The target is a DUF3343 domain-containing protein from a Clostridiaceae bacterium.

Target sequence: MEQQPEKKVNYVFLPDTASVMALYEVVHGASIRCTIAPTPREADHCCGVCLIFEDDTMQNKIRELAEAHAIPIDAFWSQSDRNDPERYRFC

Starting binder, the initial template: SKSFIEVLFESLLNDKLKEVVQMDPDINDKIFKVLLKIRKIVKKNKGKSPEEVIKKIKKELKKELDNTKDEELKEIIEEIMKDIEDQ

The predicted pose of the binder on its target:
Amino acid sequence: MEQQPEKKVNYVFLPDTASVMALYEVVHGASIRCTIAPTPREADHCCGVCLIFEDDTMQNKIRELAEAHAIPIDAFWSQSDRNDPERYRFC
Amino acid sequence: SKSFIEVLFESLLNDKLKEVVQMDPDINDKIFKVLLKIRKIVKKNKGKSPEEVIKKIKKELKKELDNTKDEELKEIIEEIMKDIEDQ
């Protein structure tokens, strides 16, 4: 049995690529690590590009940064949310 | 409202981003950072002529080429430079 904690990948879905670029710049300016990624097919989201981040304690800060800069976020999505796709869906 | 220059380069950057996101994660992150630098140049120079903005973008891309040791990354940056020159 493996004893190490599993890494969790958290997703941020945004309505367009311009919003993805804007949020990335703001989040990285705040020293929060995130990367660009293709949107998972199971998320059924209209924009095929999203951001991912590994530190789930940063989700609220990312939301706050987006709100402060008027960047629209459609949803946050993670492994724990896979069985409830409408929990944070705004598409 | 956005200028013609902003609209043109945002379209080019969006198209390239969709291609890049399908690449290896390390490469896509590095190219994405290059695209963000281009976007910043466009936003800082929105009142300038297309020729002047293109010249500034090419200067930044040549700097990225000189600093890059990865041949695959260099090829992608050269592709972006050609796309900028063609449109």

All structures and binding outcomes here are computed predictions, not measurements.

What does F32D+L36N+K40E do in round 1?

Prediction: It ranks worse than the template. In the binder's second helix, Phe32 and Leu36 cover target Met21 and Tyr24, while Lys40 forms a salt bridge with target Glu25. The variant cannot be placed reliably. Polar groups probably suit that greasy patch poorly, and the new glutamate may repel target Glu25.

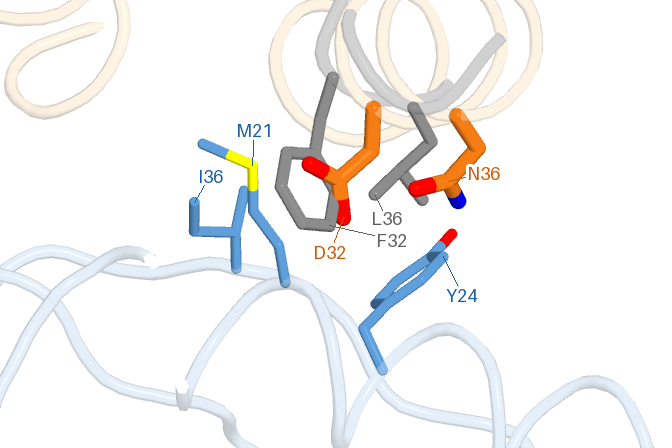
F32D and L36N, overlaid on the template's pose near target Met21, Tyr24 and Ile36, with old side chains gray, new ones orange and target residues blue. Only one of the repeated predictions is pictured each time, with dashes for its possible hydrogen bonds; some don't hold up in repeat predictions, and the text doesn't count them.

How does D29T+K33M+L36G fare in round 2?

Prediction: It is expected to reduce affinity. The template's Asp29 hydrogen-bonds to target Tyr24, which its Lys33 only grazes. The new pose is uncertain, but threonine may miss that bond, and glycine gives up the packing of binder Leu36 while tending to loosen helices.

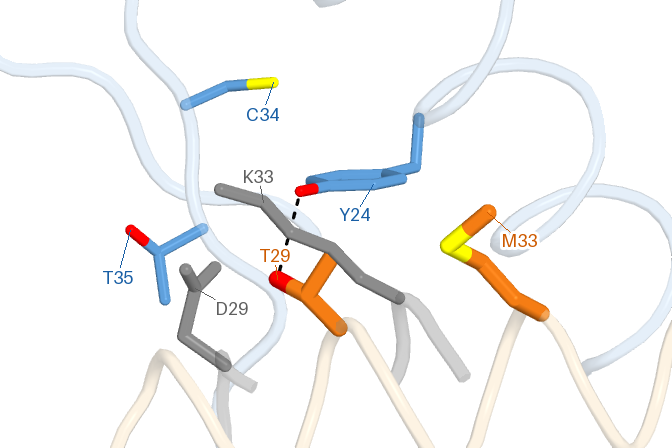
D29T and K33M near target Tyr24, Cys34 and Thr35.

What comes of N14Y+L17W+F32A in round 3?

Prediction: The variant ranks worse. In the binder's first helix, Asn14 hydrogen-bonds to target Thr17, and Leu17 nestles among target Thr17, Met21, Ile36 and Val49. No dependable pose emerges; the new rings may crowd this area while alanine leaves a gap at binder position 32.

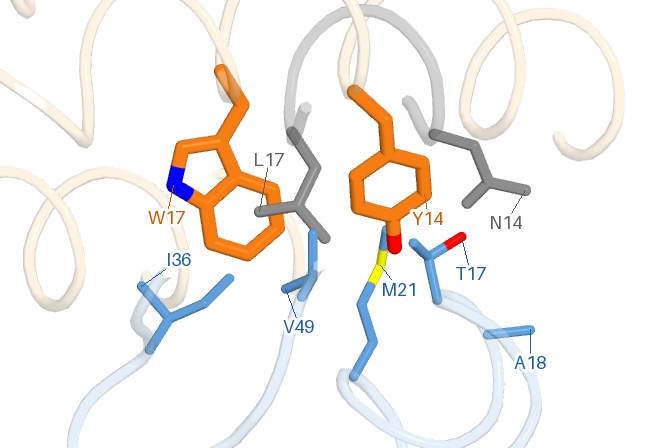
L17W and N14Y, overlaid on the template's pose near target Thr17, Met21, Ile36 and Val49.

How about K18Y+Q22S+N28E, at the interface's rim, in round 4?

Prediction: Affinity is expected to fall. The original binder residues only brush target Val49, Pro38 and Ile36, respectively. Such faint contacts do not explain the result, and the variant's placement is unresolved.

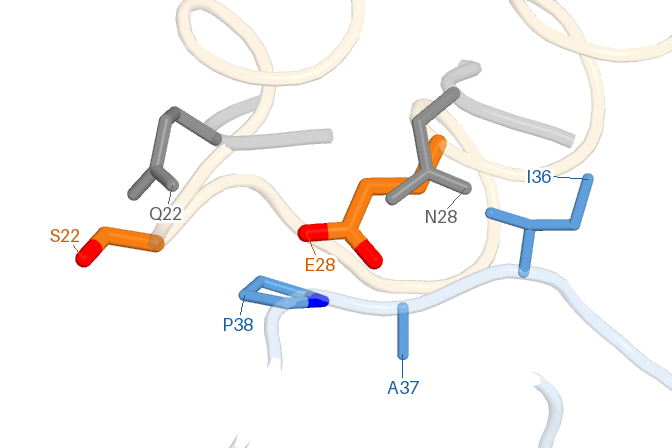
N28E and Q22S near target Ile36, Ala37 and Pro38.

Where does N28I+R39K+K40A land in round 5?

Prediction: It ranks worse. Binder Asn28 is peripheral, but Arg39 and Lys40 both pair with target Glu25, and Arg39 also leans on target Met21. With no trustworthy pose, we can only infer that alanine forfeits a salt bridge and lysine imitates arginine's broad, flat tip poorly.

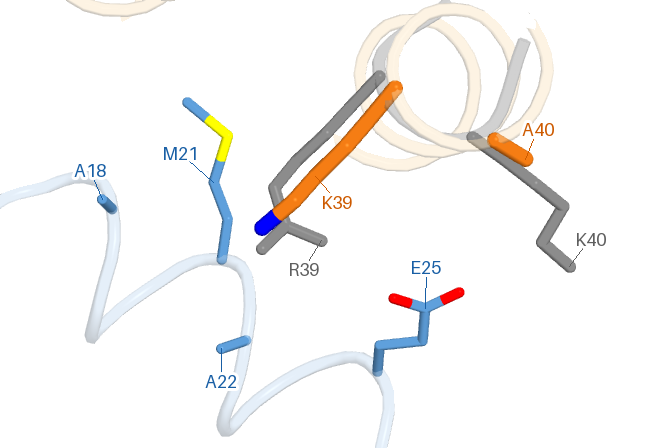
R39K and K40A, overlaid on the template's pose near target Met21, Ala22 and Glu25.

What follows from V21L+F32M+K40Y in round 6?

Prediction: These edits are expected to reduce affinity. Binder Val21 fits against target Ile36, Ala37, Pro38 and Val49. The variant's position is doubtful, but leucine may be too long here, and the binder also loses its ring at 32 and its charge at 40.

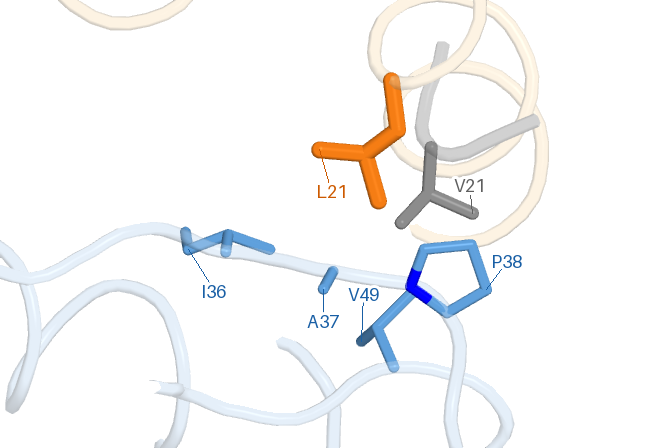
V21L near target Ile36, Ala37, Pro38 and Val49.

What is the effect of K16S+V21I+D29E in round 7?

Prediction: The design ranks worse, with no settled pose. Binder Lys16 has no lasting target contact, while the other edits each add a carbon to a contacting side chain. That might disturb the fit of binder Val21 or the hydrogen bond to target Tyr24.

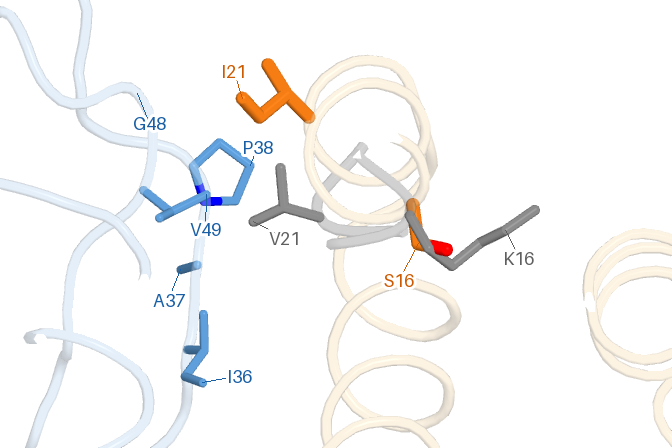
V21I and K16S near target Ile36, Pro38, Gly48 and Val49.

How does E10Q+N14D+N28Q compare in round 8?

Prediction: It is expected to enhance affinity and becomes the template. Binder position 10, previously without a steady partner, now rests on target Ala18. Binder Asp14 keeps the hydrogen bond to target Thr17, though not the packing, and binder Gln28 sits more fully on target Ile36. Added contact and a charged hydrogen-bond acceptor may both help, but no edit is tested alone.

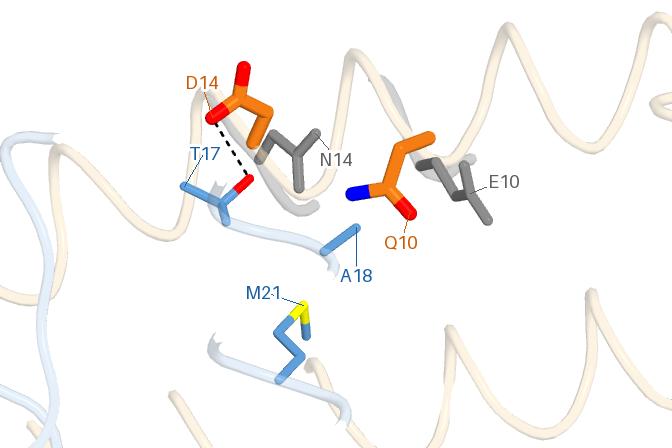
N14D and E10Q near target Thr17, Ala18 and Met21.

What does V21H+F32W bring in round 9?

Prediction: It ranks worse than the new template. Binder Val21 and Phe32 both pack against target Ile36, and both grow larger. The complex is not reliably modelled; histidine may be too polar and bulky, or tryptophan too wide.

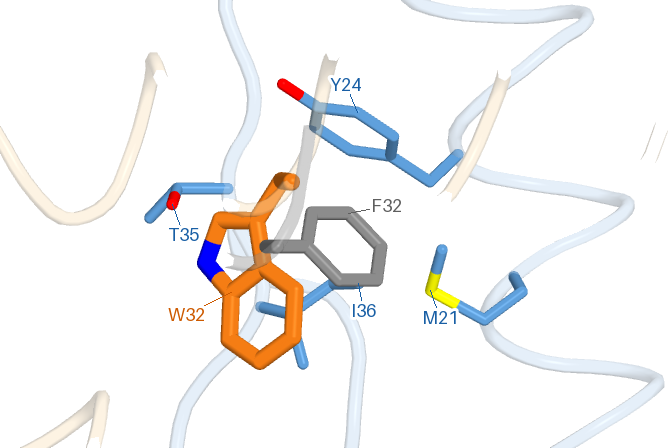
F32W near target Met21, Tyr24, Thr35 and Ile36.

What happens with L13F+K40Q in round 10?

Prediction: It ranks about the same, so the template stays. Binder position 13 loses its packing on target Met21, as does Phe32, while binder Leu17 leaves target Thr17 and Gln28 leaves target Ile36. Glutamine at binder position 40 only skims target Glu25, but binder Lys43 takes up the salt bridge, perhaps compensating.

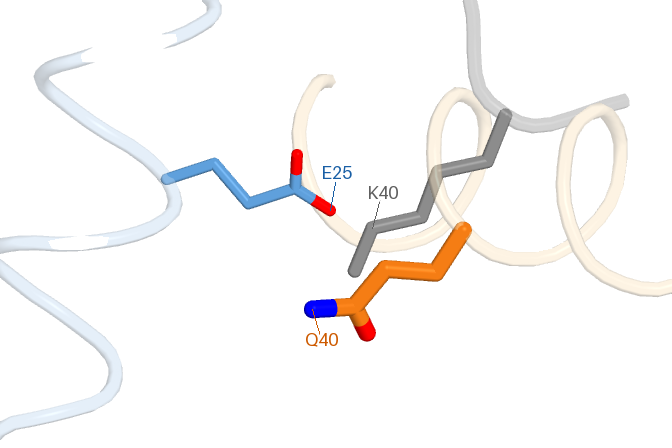
K40Q near target Glu25.

And L8F+M81I, in the binder's first and fourth helices, in round 11?

Prediction: The pair ranks better and is carried forward. Neither position touches the target steadily before or after, so contacts offer no explanation. An effect on the binder's own packing is possible.

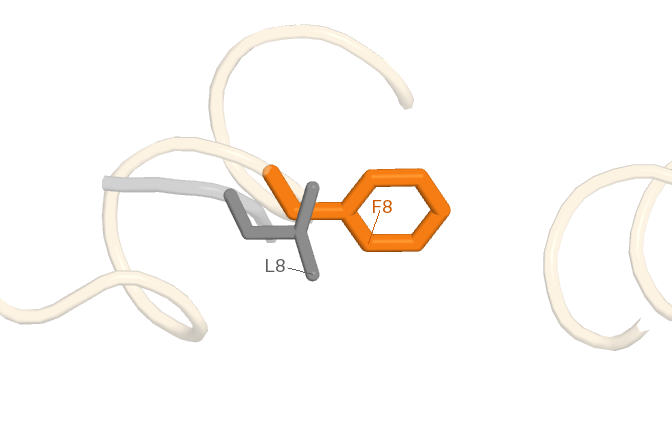
L8F, with no target residue close enough to draw.

How does V21E+P25K+R39F perform in round 12?

Prediction: It is expected to reduce affinity sharply. The template's Pro25 lies on target Phe90, and its Arg39 now packs on target Met21 and Ala22 while pairing with Glu25. No credible pose appears. Likely costs are a charge in binder Val21's nonpolar niche and a ring that cannot form a salt bridge.

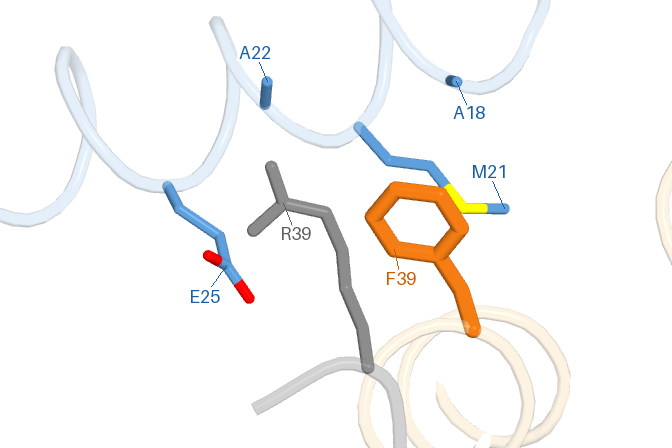
R39F near target Met21, Ala22 and Glu25.

What do we get from V20T+Q28R+R39S in round 13?

Prediction: It ranks far worse. Binder position 20 loses its faint touch on target Ile36, and binder Arg28 merely brushes target Thr35 and Ile36 where glutamine packed. Binder Ser39 retains none of arginine's contacts, and Phe32 slips off target Met21. Serine's short reach and missing charge plausibly contribute, though the edits act together.

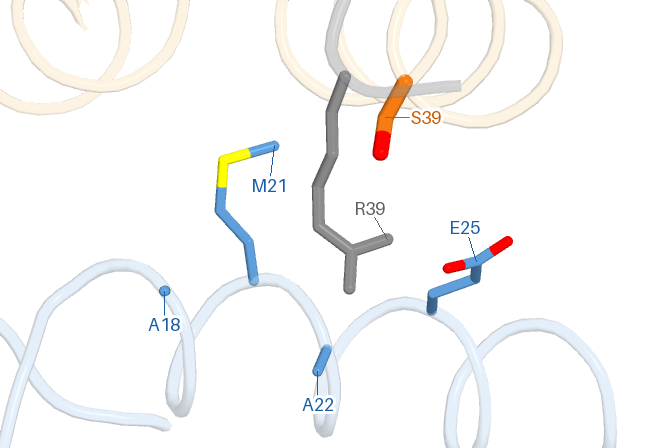
R39S near target Met21, Ala22 and Glu25.

Where does D14Y+V21I+R39K stand in round 14?

Prediction: A large reduction in affinity is expected, and the pose is indeterminate. Tyrosine replaces the binder's hydrogen-bond partner for target Thr17, isoleucine enlarges Val21, and lysine shortens Arg39. Each substitution has appeared in an earlier set that ranks worse, but none is isolated.

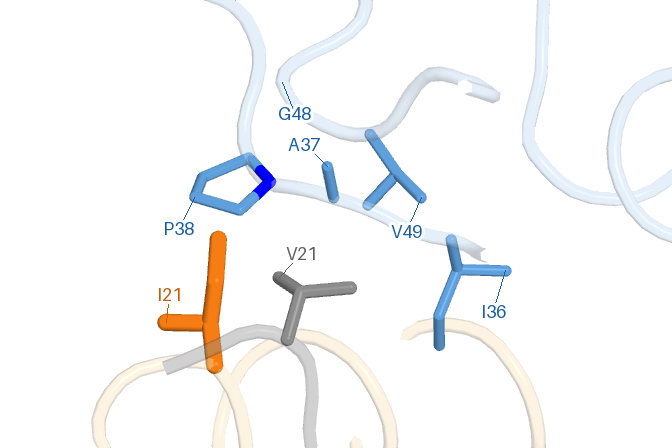
V21I, overlaid on the template's pose near target Ile36, Ala37, Pro38 and Val49.

What results from F9Y+K40R+D83F in round 15?

Prediction: The set is expected to enhance affinity and becomes the template. Binder Lys40 had drifted to the fringe of target Glu25; arginine restores the salt bridge, perhaps through its longer reach. Binder Tyr9 newly grazes target Met21, while position 83 stays out of contact. Binder Gln10 gains target Asp16, and Leu13 gains target Thr17 and Ala18, although binder Gln28 and Arg39 stop packing on target Ile36 and Met21, respectively. The credit belongs to the whole set.

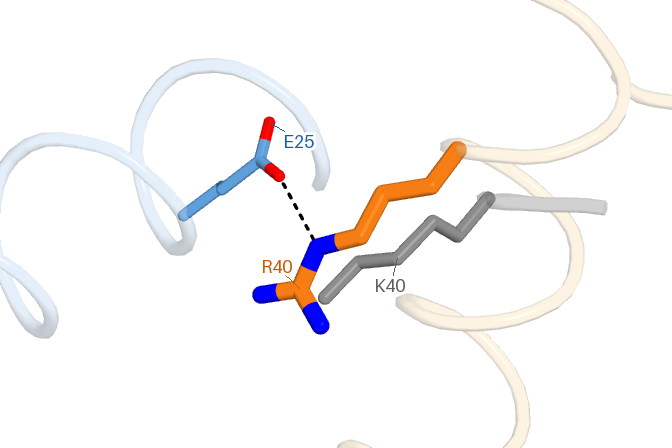
K40R near target Glu25.

How does Y9V+L17T+R39L do in round 16?

Prediction: It ranks far worse, without a convincing pose. Binder Tyr9 contributes little contact, but Leu17 packs on target Thr17, Met21 and Val49. Smaller, polar threonine probably fills that space poorly, and leucine at binder position 39 cannot pair with target Glu25.

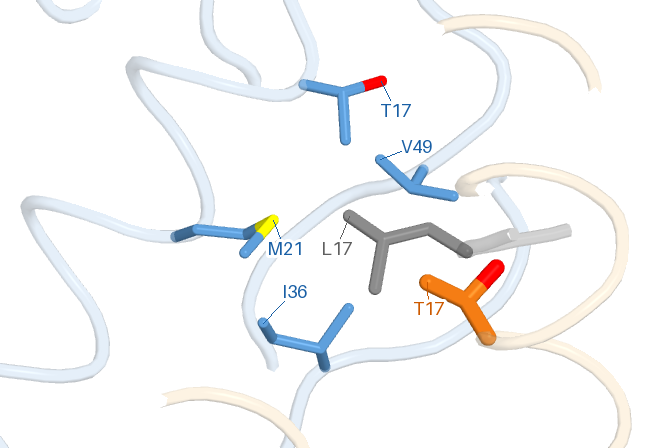
L17T near target Thr17, Met21, Ile36 and Val49.

What about L12F+F32T+I84V in round 17?

Prediction: It is expected to reduce affinity greatly. Binder Leu12 and Ile84 have no steady target partners, whereas Phe32 rests on target Tyr24 and Ile36. The variant's placement is unclear; losing that ring is a plausible cause, though the other edits could disturb the fold.

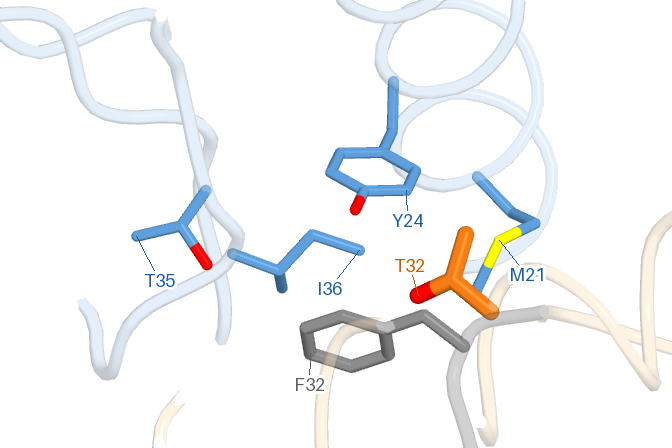
F32T, overlaid on the template's pose near target Met21, Tyr24 and Ile36.

The best design is the template from round 15, carrying L8F+F9Y+E10Q+N14D+N28Q+K40R+M81I+D83F. It ranks far better than the start, and its interface is predicted with confidence.

Final sequence: SKSFIEVFYQSLLDDKLKEVVQMDPDIQDKIFKVLLKIRRIVKKNKGKSPEEVIKKIKKELKKELDNTKDEELKEIIEEIIKFIEDQ

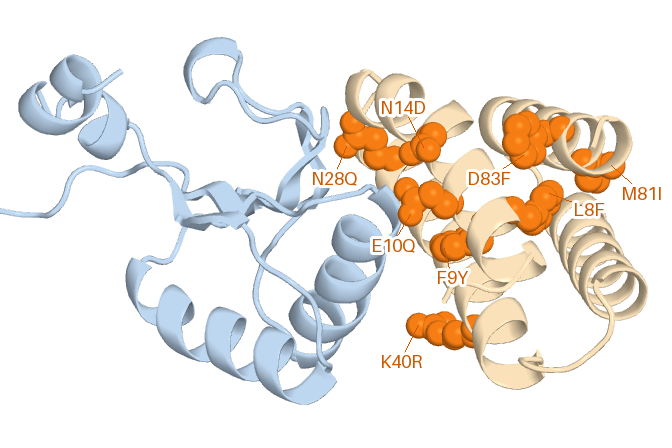
The final complex, with the target pale blue, the binder pale orange and side chains that differ from the start as orange spheres.

So what does this target want? The predictions favor a nonpolar center. Binder Leu13, Leu17, Leu35 and Leu36 surround target Met21, binder Phe32 lies on target Tyr24 and Ile36, and compact binder Val21 fits against target Ile36, Ala37, Pro38 and Val49.

Around that center, they favor complementary polar groups: binder Arg39 and Arg40 for target Glu25, a short acceptor such as binder Asp14 for target Thr17, and binder Lys2 and Gln10 beside target Asp16, the lysine forming a salt bridge.

The predictions argue against larger or charged residues at binder position 21, polar or smaller ones at 36, and replacing Leu17, Phe32 or Arg39, even with similar side chains. Because every edit comes with others, these are patterns across variants rather than isolated effects.